# Ranking nanobody variants against a phage envelope protein

Target, a phage envelope protein: MFTLEQIKQAYDKVKTETDFAIYIQELIDLGIHGYDTFITDGRVVYYGDTDHEVSTAKKYEQLSVAATANKERFIESLVMHEGGQTDYYTFCQQASQSGIAKCRIDIIEMTSTYLTPEGDPIVIEKIPV

Starting nanobody, numbered sequentially along the chain: EVQLVESGGGVVQPGRSLRLSCAASGFKISQFRMHWVRQAPGKGLEWIGIILTDGYTFYNPSLKSLVTISRDDSTNTLYLQMNSLRAEDTAIYYCARHVLRWMLGPGNWYWGKGTLVTVSS

Predicted starting complex, target first:
Amino acid sequence: MFTLEQIKQAYDKVKTETDFAIYIQELIDLGIHGYDTFITDGRVVYYGDTDHEVSTAKKYEQLSVAATANKERFIESLVMHEGGQTDYYTFCQQASQSGIAKCRIDIIEMTSTYLTPEGDPIVIEKIPV
Amino acid sequence: EVQLVESGGGVVQPGRSLRLSCAASGFKISQFRMHWVRQAPGKGLEWIGIILTDGYTFYNPSLKSLVTISRDDSTNTLYLQMNSLRAEDTAIYYCARHVLRWMLGPGNWYWGKGTLVTVSS
Repeated sequence: MFTLEQIKQAYDKVKTETDFAIYIQELIDLGIHGYDTFITDGRVVYYGDTDHEVSTAKKYEQLSVAATANKERFIESLVMHEGGQTDYYTFCQQASQSGIAKCRIDIIEMTSTYLTPEGDPIVIEKIPV
Repeated sequence: EVQLVESGGGVVQPGRSLRLSCAASGFKISQFRMHWVRQAPGKGLEWIGIILTDGYTFYNPSLKSLVTISRDDSTNTLYLQMNSLRAEDTAIYYCARHVLRWMLGPGNWYWGKGTLVTVSS
């Protein structure tokens, strides 16, 4: 069964885009099918094809998520953060205010999905391999 | 090797339209978030817009009515259409590729070499 320590060791090697492909393969070799990064509290939950899951600790007190999703507002927040205008916590506050609860990486489908609390996809993107 | 090469710049009169191209090699542009950014003489970088992997576009609000981003996956080329050009649109225009956030961080950026647009009578 995969452990949080094994995942952290794989993650700590990632420096470049090429290293990310290697990281994904290491997760596959561990039996991991994907992971959820929670905007609401900063924890990351890794899952496989069994009931086994591992979770990091919460990083901050749970944020309230707006009832109605706003894709345009979310993309604006995303661009600001990626451009260095906001730190990660500020981005999570803005994302939750735009209706986003988590980002799911699905290694089987090779997709990245931003989701509402109800599981509605707001942004779906392919992960390059 | 990842490369981004902008073209289509040059001298253009105010009020005209111009389409810039960004030829990508070493990767498929449909698999990455792609941006246009510009830098006017003596100024900082100004973000123009983004196209997501699913084709959704989002623009700097101050430029939204003047610009359109598109891409052609068959030629692996990103485009910037600019309309009603003004003297203040004189700048070096860059395309940029951003690595997705699934690595739990801001990611990495790859920049093109830029193409100069001069809007002048």

All structures, gains, losses and neutral effects described here were computed rather than measured.

## p.Phe58Arg

The CDR2 mutation p.Phe58Arg gave a large predicted loss in binding. Phe58 had rested against the target's helical residues Glu72, Ile75 and Glu76. Arginine might seem a natural partner for two glutamates, but the variant could not be placed reliably on the target. This patch may prefer an aromatic face to a flexible positive charge. The starting design remained the current lead.

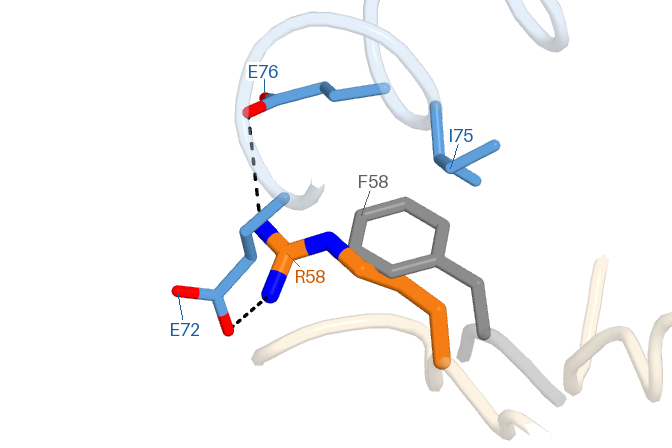
The p.Phe58Arg site beside target Glu72, Ile75 and Glu76, with the old side chain gray, the new one orange and target residues blue. In every panel, a dashed line is a polar contact in that particular model; only those that persist from model to model count as bonds in the text.

## p.Arg33Phe + p.Phe58Tyr

With p.Arg33Phe + p.Phe58Tyr, predicted binding was improved, and this variant became the current lead. In CDR1, Arg33 had touched target Leu78 and formed salt bridges with Glu82 and Glu125. Phe33 instead lay against target Val123 and Glu125, with a backbone hydrogen bond to the latter. In CDR2, Tyr58 kept the partners Phe58 had.

Nearby, binder Gln31 and Phe32 gained contact with target Lys126, while binder Thr53 lost hydrogen bonds to target Glu125 and Lys126. CDR1 may have settled better along this strand, but neither mutation was tested alone, so the credit cannot be divided.

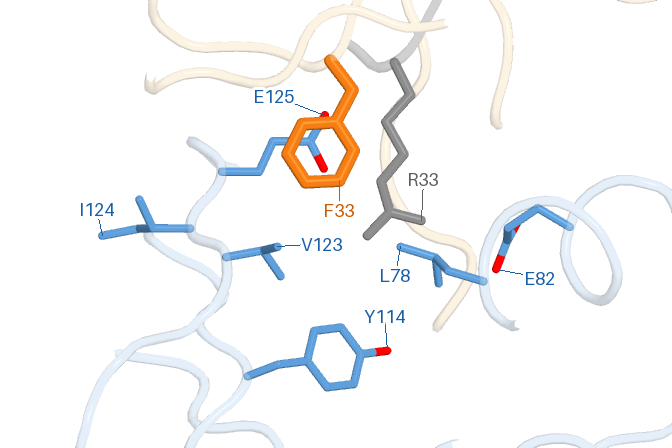
The p.Arg33Phe site with target Leu78, Glu82, Tyr114 and Val123 to Glu125.

## p.Phe33Tyr

At the same CDR1 position, p.Phe33Tyr was computed to be strongly unfavorable. Phe33 had fitted against target Val123 and Glu125, whereas tyrosine left no dependable model of the complex. Its extra hydroxyl may have lacked room or a hydrogen-bonding partner.

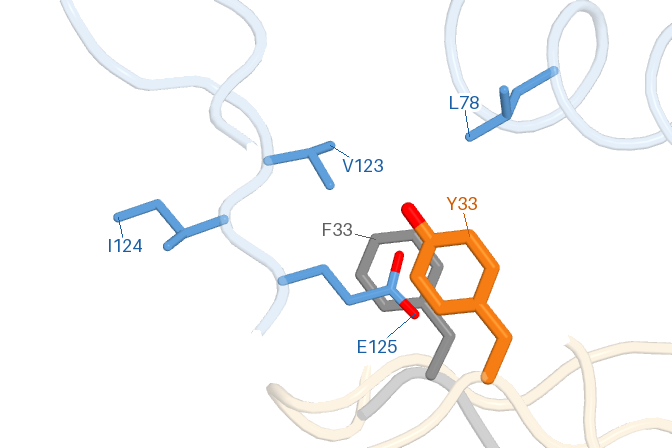
The p.Phe33Tyr site with target Leu78, Val123, Ile124 and Glu125.

## p.Phe33Glu

Predicted binding was sharply reduced by p.Phe33Glu, so Phe33 stayed. Again, no trustworthy arrangement emerged. Glutamate would remove the ring lying on target Val123 and bring a negative charge near target Glu125, either of which could plausibly be costly.

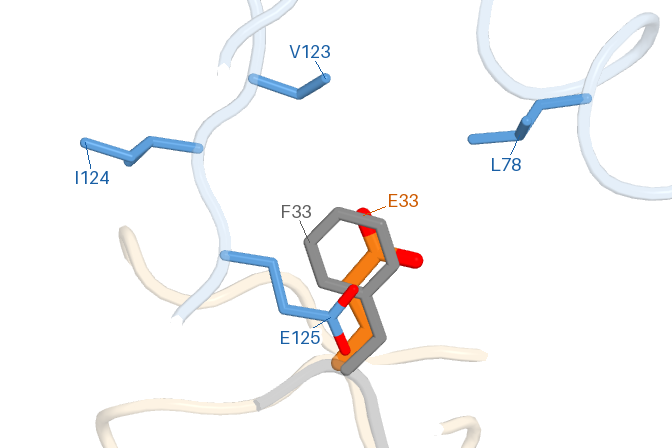
The p.Phe33Glu variant laid onto the current lead's pose, with target Leu78, Val123, Ile124 and Glu125.

## p.Gln31Asp

Also in CDR1, p.Gln31Asp produced a predicted gain and was carried forward. Both glutamine and aspartate leaned on target Lys126 and made a backbone-to-backbone hydrogen bond with it. Elsewhere, binder Asn108 picked up contact with target Glu17. A negative charge near the lysine may have helped, although no salt bridge appeared and the unchanged local contacts do not settle the cause.

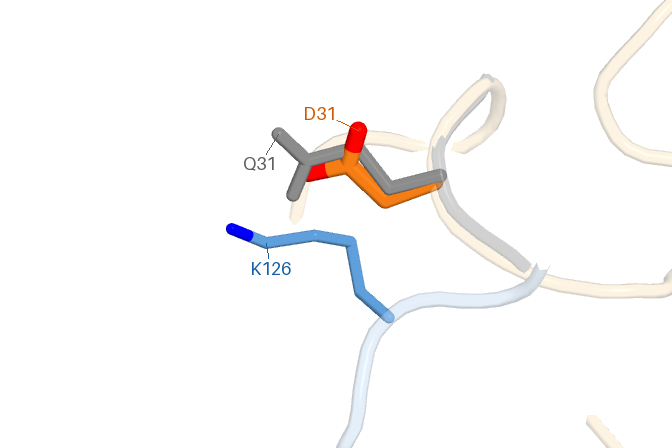
The p.Gln31Asp site beside target Lys126.

## p.Tyr58Arg

In CDR2, p.Tyr58Arg was predicted to be damaging and was not kept. Tyr58 had covered target Glu72, Ile75 and Glu76. Arg58 formed salt bridges with both glutamates, but packed only against Glu72 and Ile75. Charged groups must shed some water to pair up, so these bridges may have been worth less than the ring's broad contact.

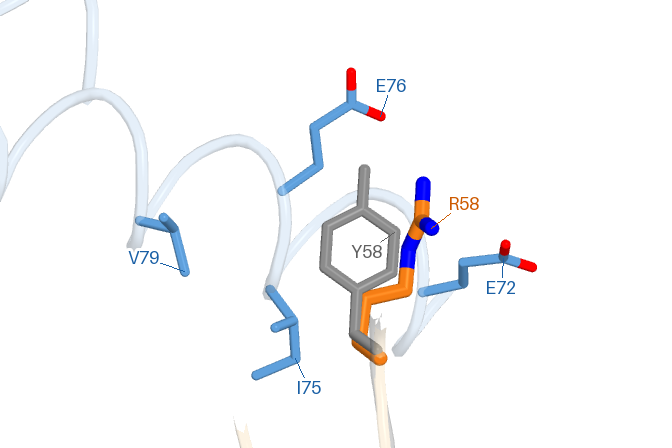
The p.Tyr58Arg site with target Glu72, Ile75, Glu76 and Val79.

## p.Met103Gly

The CDR3 mutation p.Met103Gly was computed to be favorable and entered the current lead. Methionine had pressed against target Tyr11, which glycine only grazed. Less contact does not itself explain a gain. Glycine permits backbone shapes that other residues find difficult, and may have let the loop sit more comfortably.

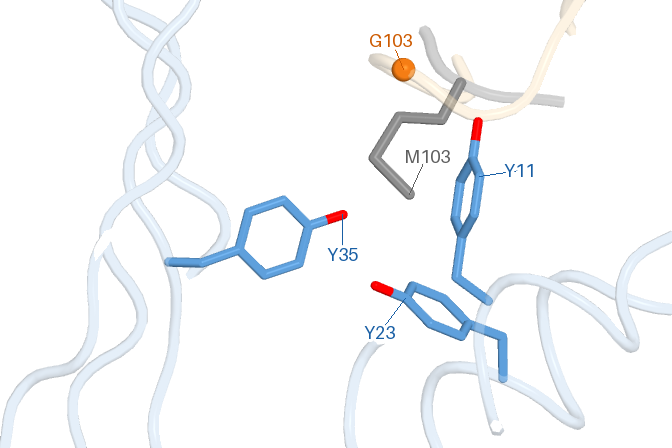
The p.Met103Gly site with target Tyr11, Tyr23 and Tyr35.

## p.Trp109Lys

Further along CDR3, p.Trp109Lys brought a predicted loss, and Trp109 was retained. Both side chains had only marginal contact with target Glu82, and lysine formed no salt bridge. The nanobody shifted, gaining several contacts while its Leu100 lost hold of target Leu78, Tyr114 and Glu125. Tryptophan may therefore have mattered by supporting the loop's position.

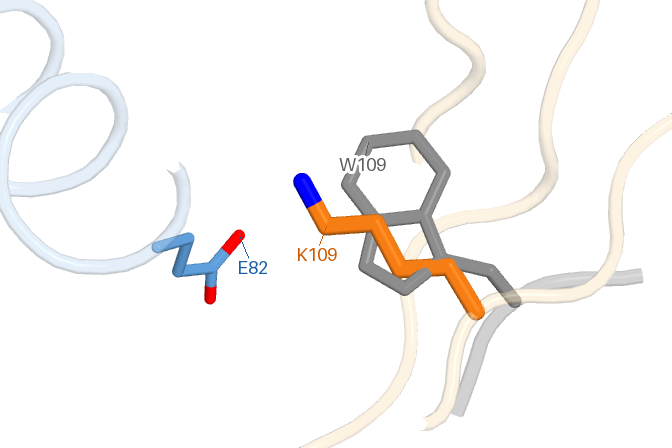
The p.Trp109Lys site beside target Glu82.

## p.Tyr58Arg in the Gly103 background

When p.Tyr58Arg was made in the current lead carrying Gly103, predicted binding was again reduced. Arginine preserved tyrosine's packing against target Glu72 and Ile75 and added a salt bridge to Glu72, but lost Glu76. Tyr58 stayed, and the repeated result strengthened the case for a ring against this helix.

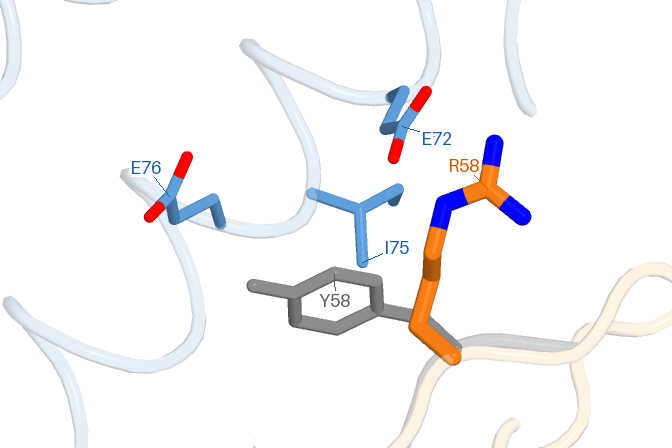
The p.Tyr58Arg site with target Glu72, Ile75 and Glu76.

## p.Thr53Tyr

The CDR2 mutation p.Thr53Tyr was predicted to be severely damaging and was dropped. Threonine had hydrogen-bonded to the backbone of target Ile124 and nestled against Glu125. Tyrosine merely brushed Ile124, and binder Leu100 lost contact with target Tyr114. Both threonine and tyrosine carry a hydroxyl, but tyrosine holds it much farther out, probably too far for this close approach to the strand.

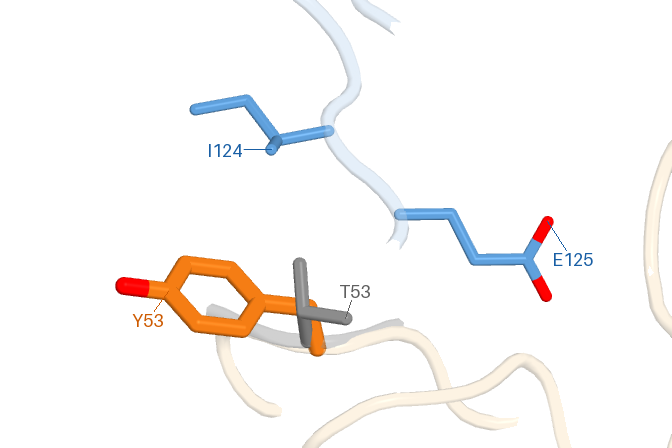
The p.Thr53Tyr site with target Ile124 and Glu125.

## p.Leu100Tyr

In CDR3, p.Leu100Tyr was computed to be unfavorable, leaving the current lead in place. Leucine had sat against target Leu78 and Tyr114 while its backbone bonded to Glu125. Tyrosine traded these for packing and a hydrogen bond with target His81. Some contacts formed elsewhere, but binder Phe32 lost target Glu125, and binder Gly107 lost its bond to target Glu82. The smaller, nonpolar leucine seemed better suited to holding the loop between helix and strands.

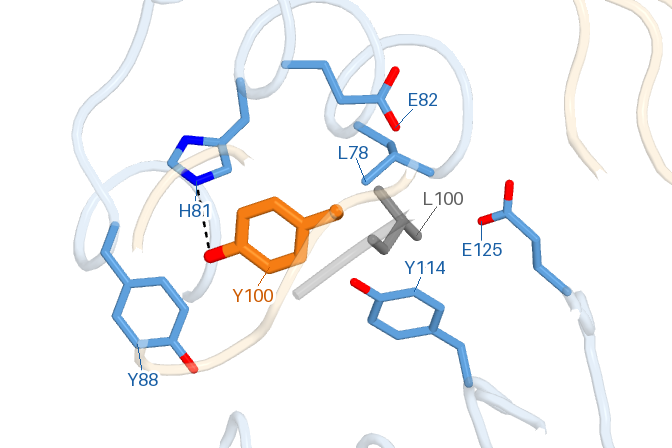
The p.Leu100Tyr site with target Leu78, His81, Glu82, Tyr88, Tyr114 and Glu125.

## p.Ile50Trp

With p.Ile50Trp in CDR2, predicted binding was greatly reduced, so Ile50 remained. Isoleucine had scarcely reached target Ile75, whereas tryptophan engaged Ile75, Leu78 and Val79. However, target Glu125 lost both its packing with binder Phe32 and its hydrogen bond to the binder's Phe33 backbone. Extra bulk against the helix may have levered CDR1 away from the strand.

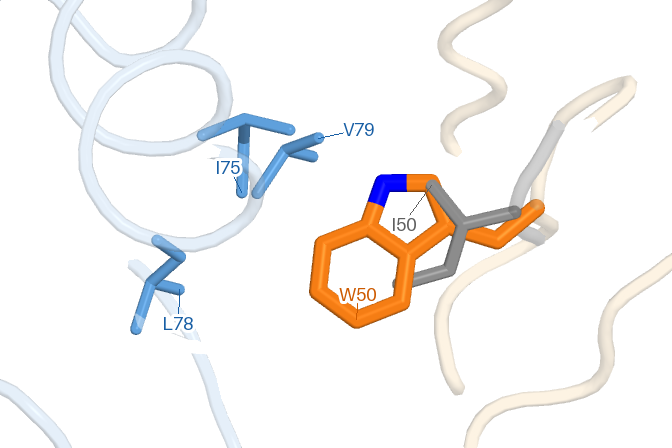
The p.Ile50Trp site with target Ile75, Leu78 and Val79.

## p.Trp102Gly

Back in CDR3, p.Trp102Gly was predicted to be advantageous, and the variant became the current lead. Trp102 had made broad hydrophobic contact in the starting design, but by this stage it only skimmed target Tyr35. Gly102 formed a backbone hydrogen bond to target Thr37, and binder Phe33, His98 and Leu100 gained contact with target Ile124, Leu78 and Ser112, respectively. Removing a large, underused side chain probably let the loop settle closer.

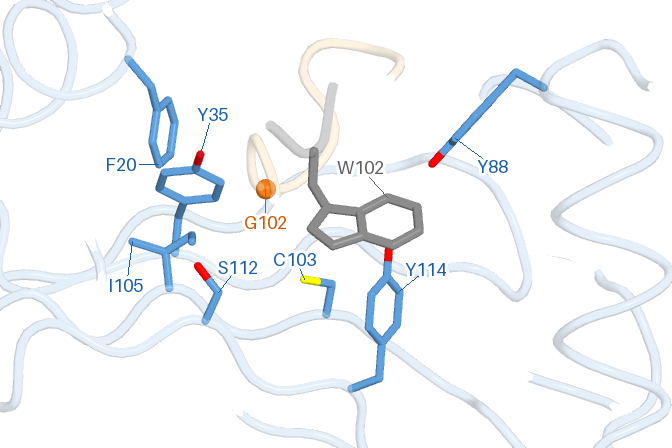
The p.Trp102Gly site with target Phe20, Tyr35, Tyr88, Cys103, Ile105, Ser112 and Tyr114.

## p.Pro106Asp

The CDR3 mutation p.Pro106Asp led to a predicted loss and was set aside. Proline had lightly touched target His81 and Glu82, while aspartate found no lasting partner. Binder Leu104 gained target Val44, but binder His98 lost target Leu78, and binder Trp109 lost its hydrogen bond to target Glu82. Reduced loop rigidity or repulsion from that glutamate could have been responsible.

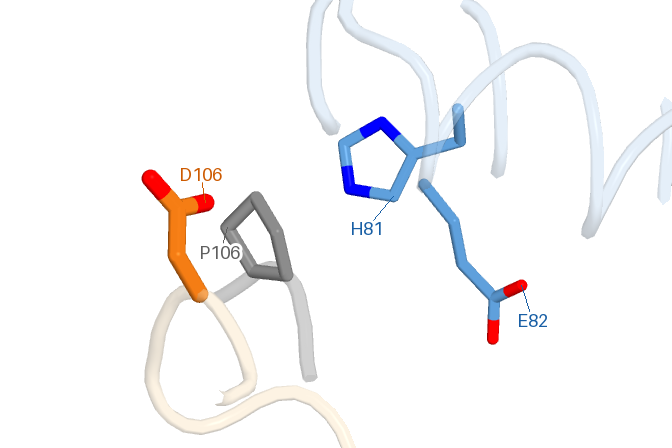
The p.Pro106Asp site with target His81 and Glu82.

## p.Gly103Glu

With p.Gly103Glu in CDR3, predicted binding was essentially unchanged, and the current lead kept glycine. Gly103 had hardly touched target Thr37. Glutamate contacted target Tyr11, Thr37 and Tyr88, with a hydrogen bond to Tyr11 and a salt bridge to Lys59. Meanwhile, binder Leu100 exchanged target Ser112 and Tyr114 for Glu82, and binder His98 lost target Leu78. The new interactions may simply have offset the lost packing and backbone freedom.

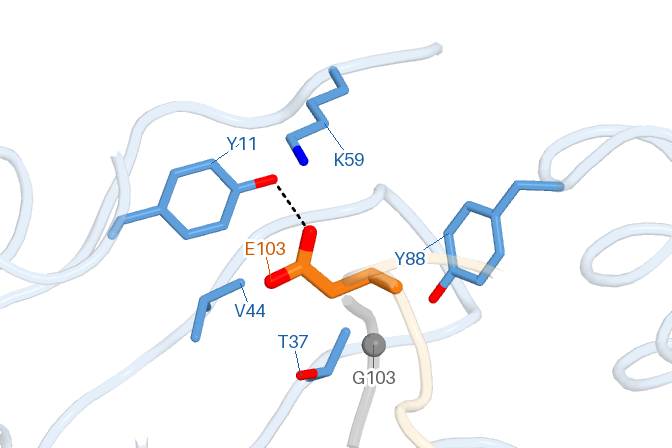
The p.Gly103Glu site with target Tyr11, Thr37, Val44, Lys59 and Tyr88.

## The top-ranked design

The best design carried p.Gln31Asp + p.Arg33Phe + p.Phe58Tyr + p.Trp102Gly + p.Met103Gly. It showed a large predicted gain over the start, with a confidently modelled interface.

Final sequence: EVQLVESGGGVVQPGRSLRLSCAASGFKISDFFMHWVRQAPGKGLEWIGIILTDGYTYYNPSLKSLVTISRDDSTNTLYLQMNSLRAEDTAIYYCARHVLRGGLGPGNWYWGKGTLVTVSS

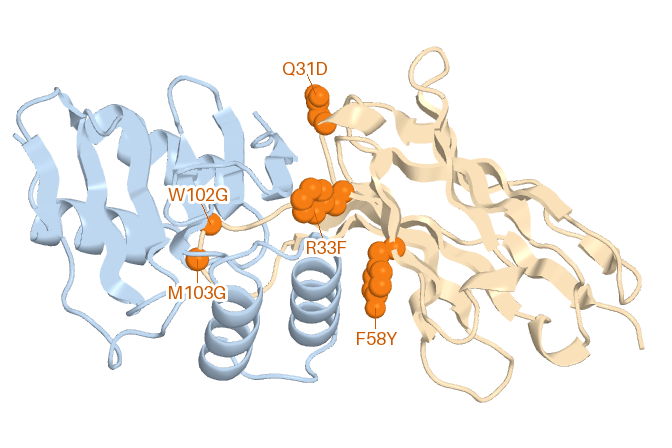
The final complex, with the target pale blue, the binder pale orange and side chains that differ from the start as orange spheres.

## What this target wants from a binder

Along the target's Val123 to Pro128 stretch, the predictions favor close packing and hydrogen bonds involving the backbone, supplied by binder Asp31, Phe32, Phe33 and Thr53. They prefer aspartate to glutamine at 31, phenylalanine to tyrosine or glutamate at 33, and compact threonine to tyrosine at 53.

On the target's Lys71 to Glu82 helix, they favor an aromatic ring at binder position 58 and modest bulk at 50. The final model also paired binder Asp54 with target Lys71, and binder His98, Gly107 and Trp109 with target Glu82.

In CDR3, the predictions favor leucine at 100 against target Leu78 and Tyr114, glycine at 102 and 103 (with glutamate tolerated at 103), and keeping Pro106 and Trp109. They argue against arginine at 58 or lysine at 109 despite the acidic neighbors, and against larger side chains that add contacts at the expense of the binder's hold on target Ile124 and Glu125.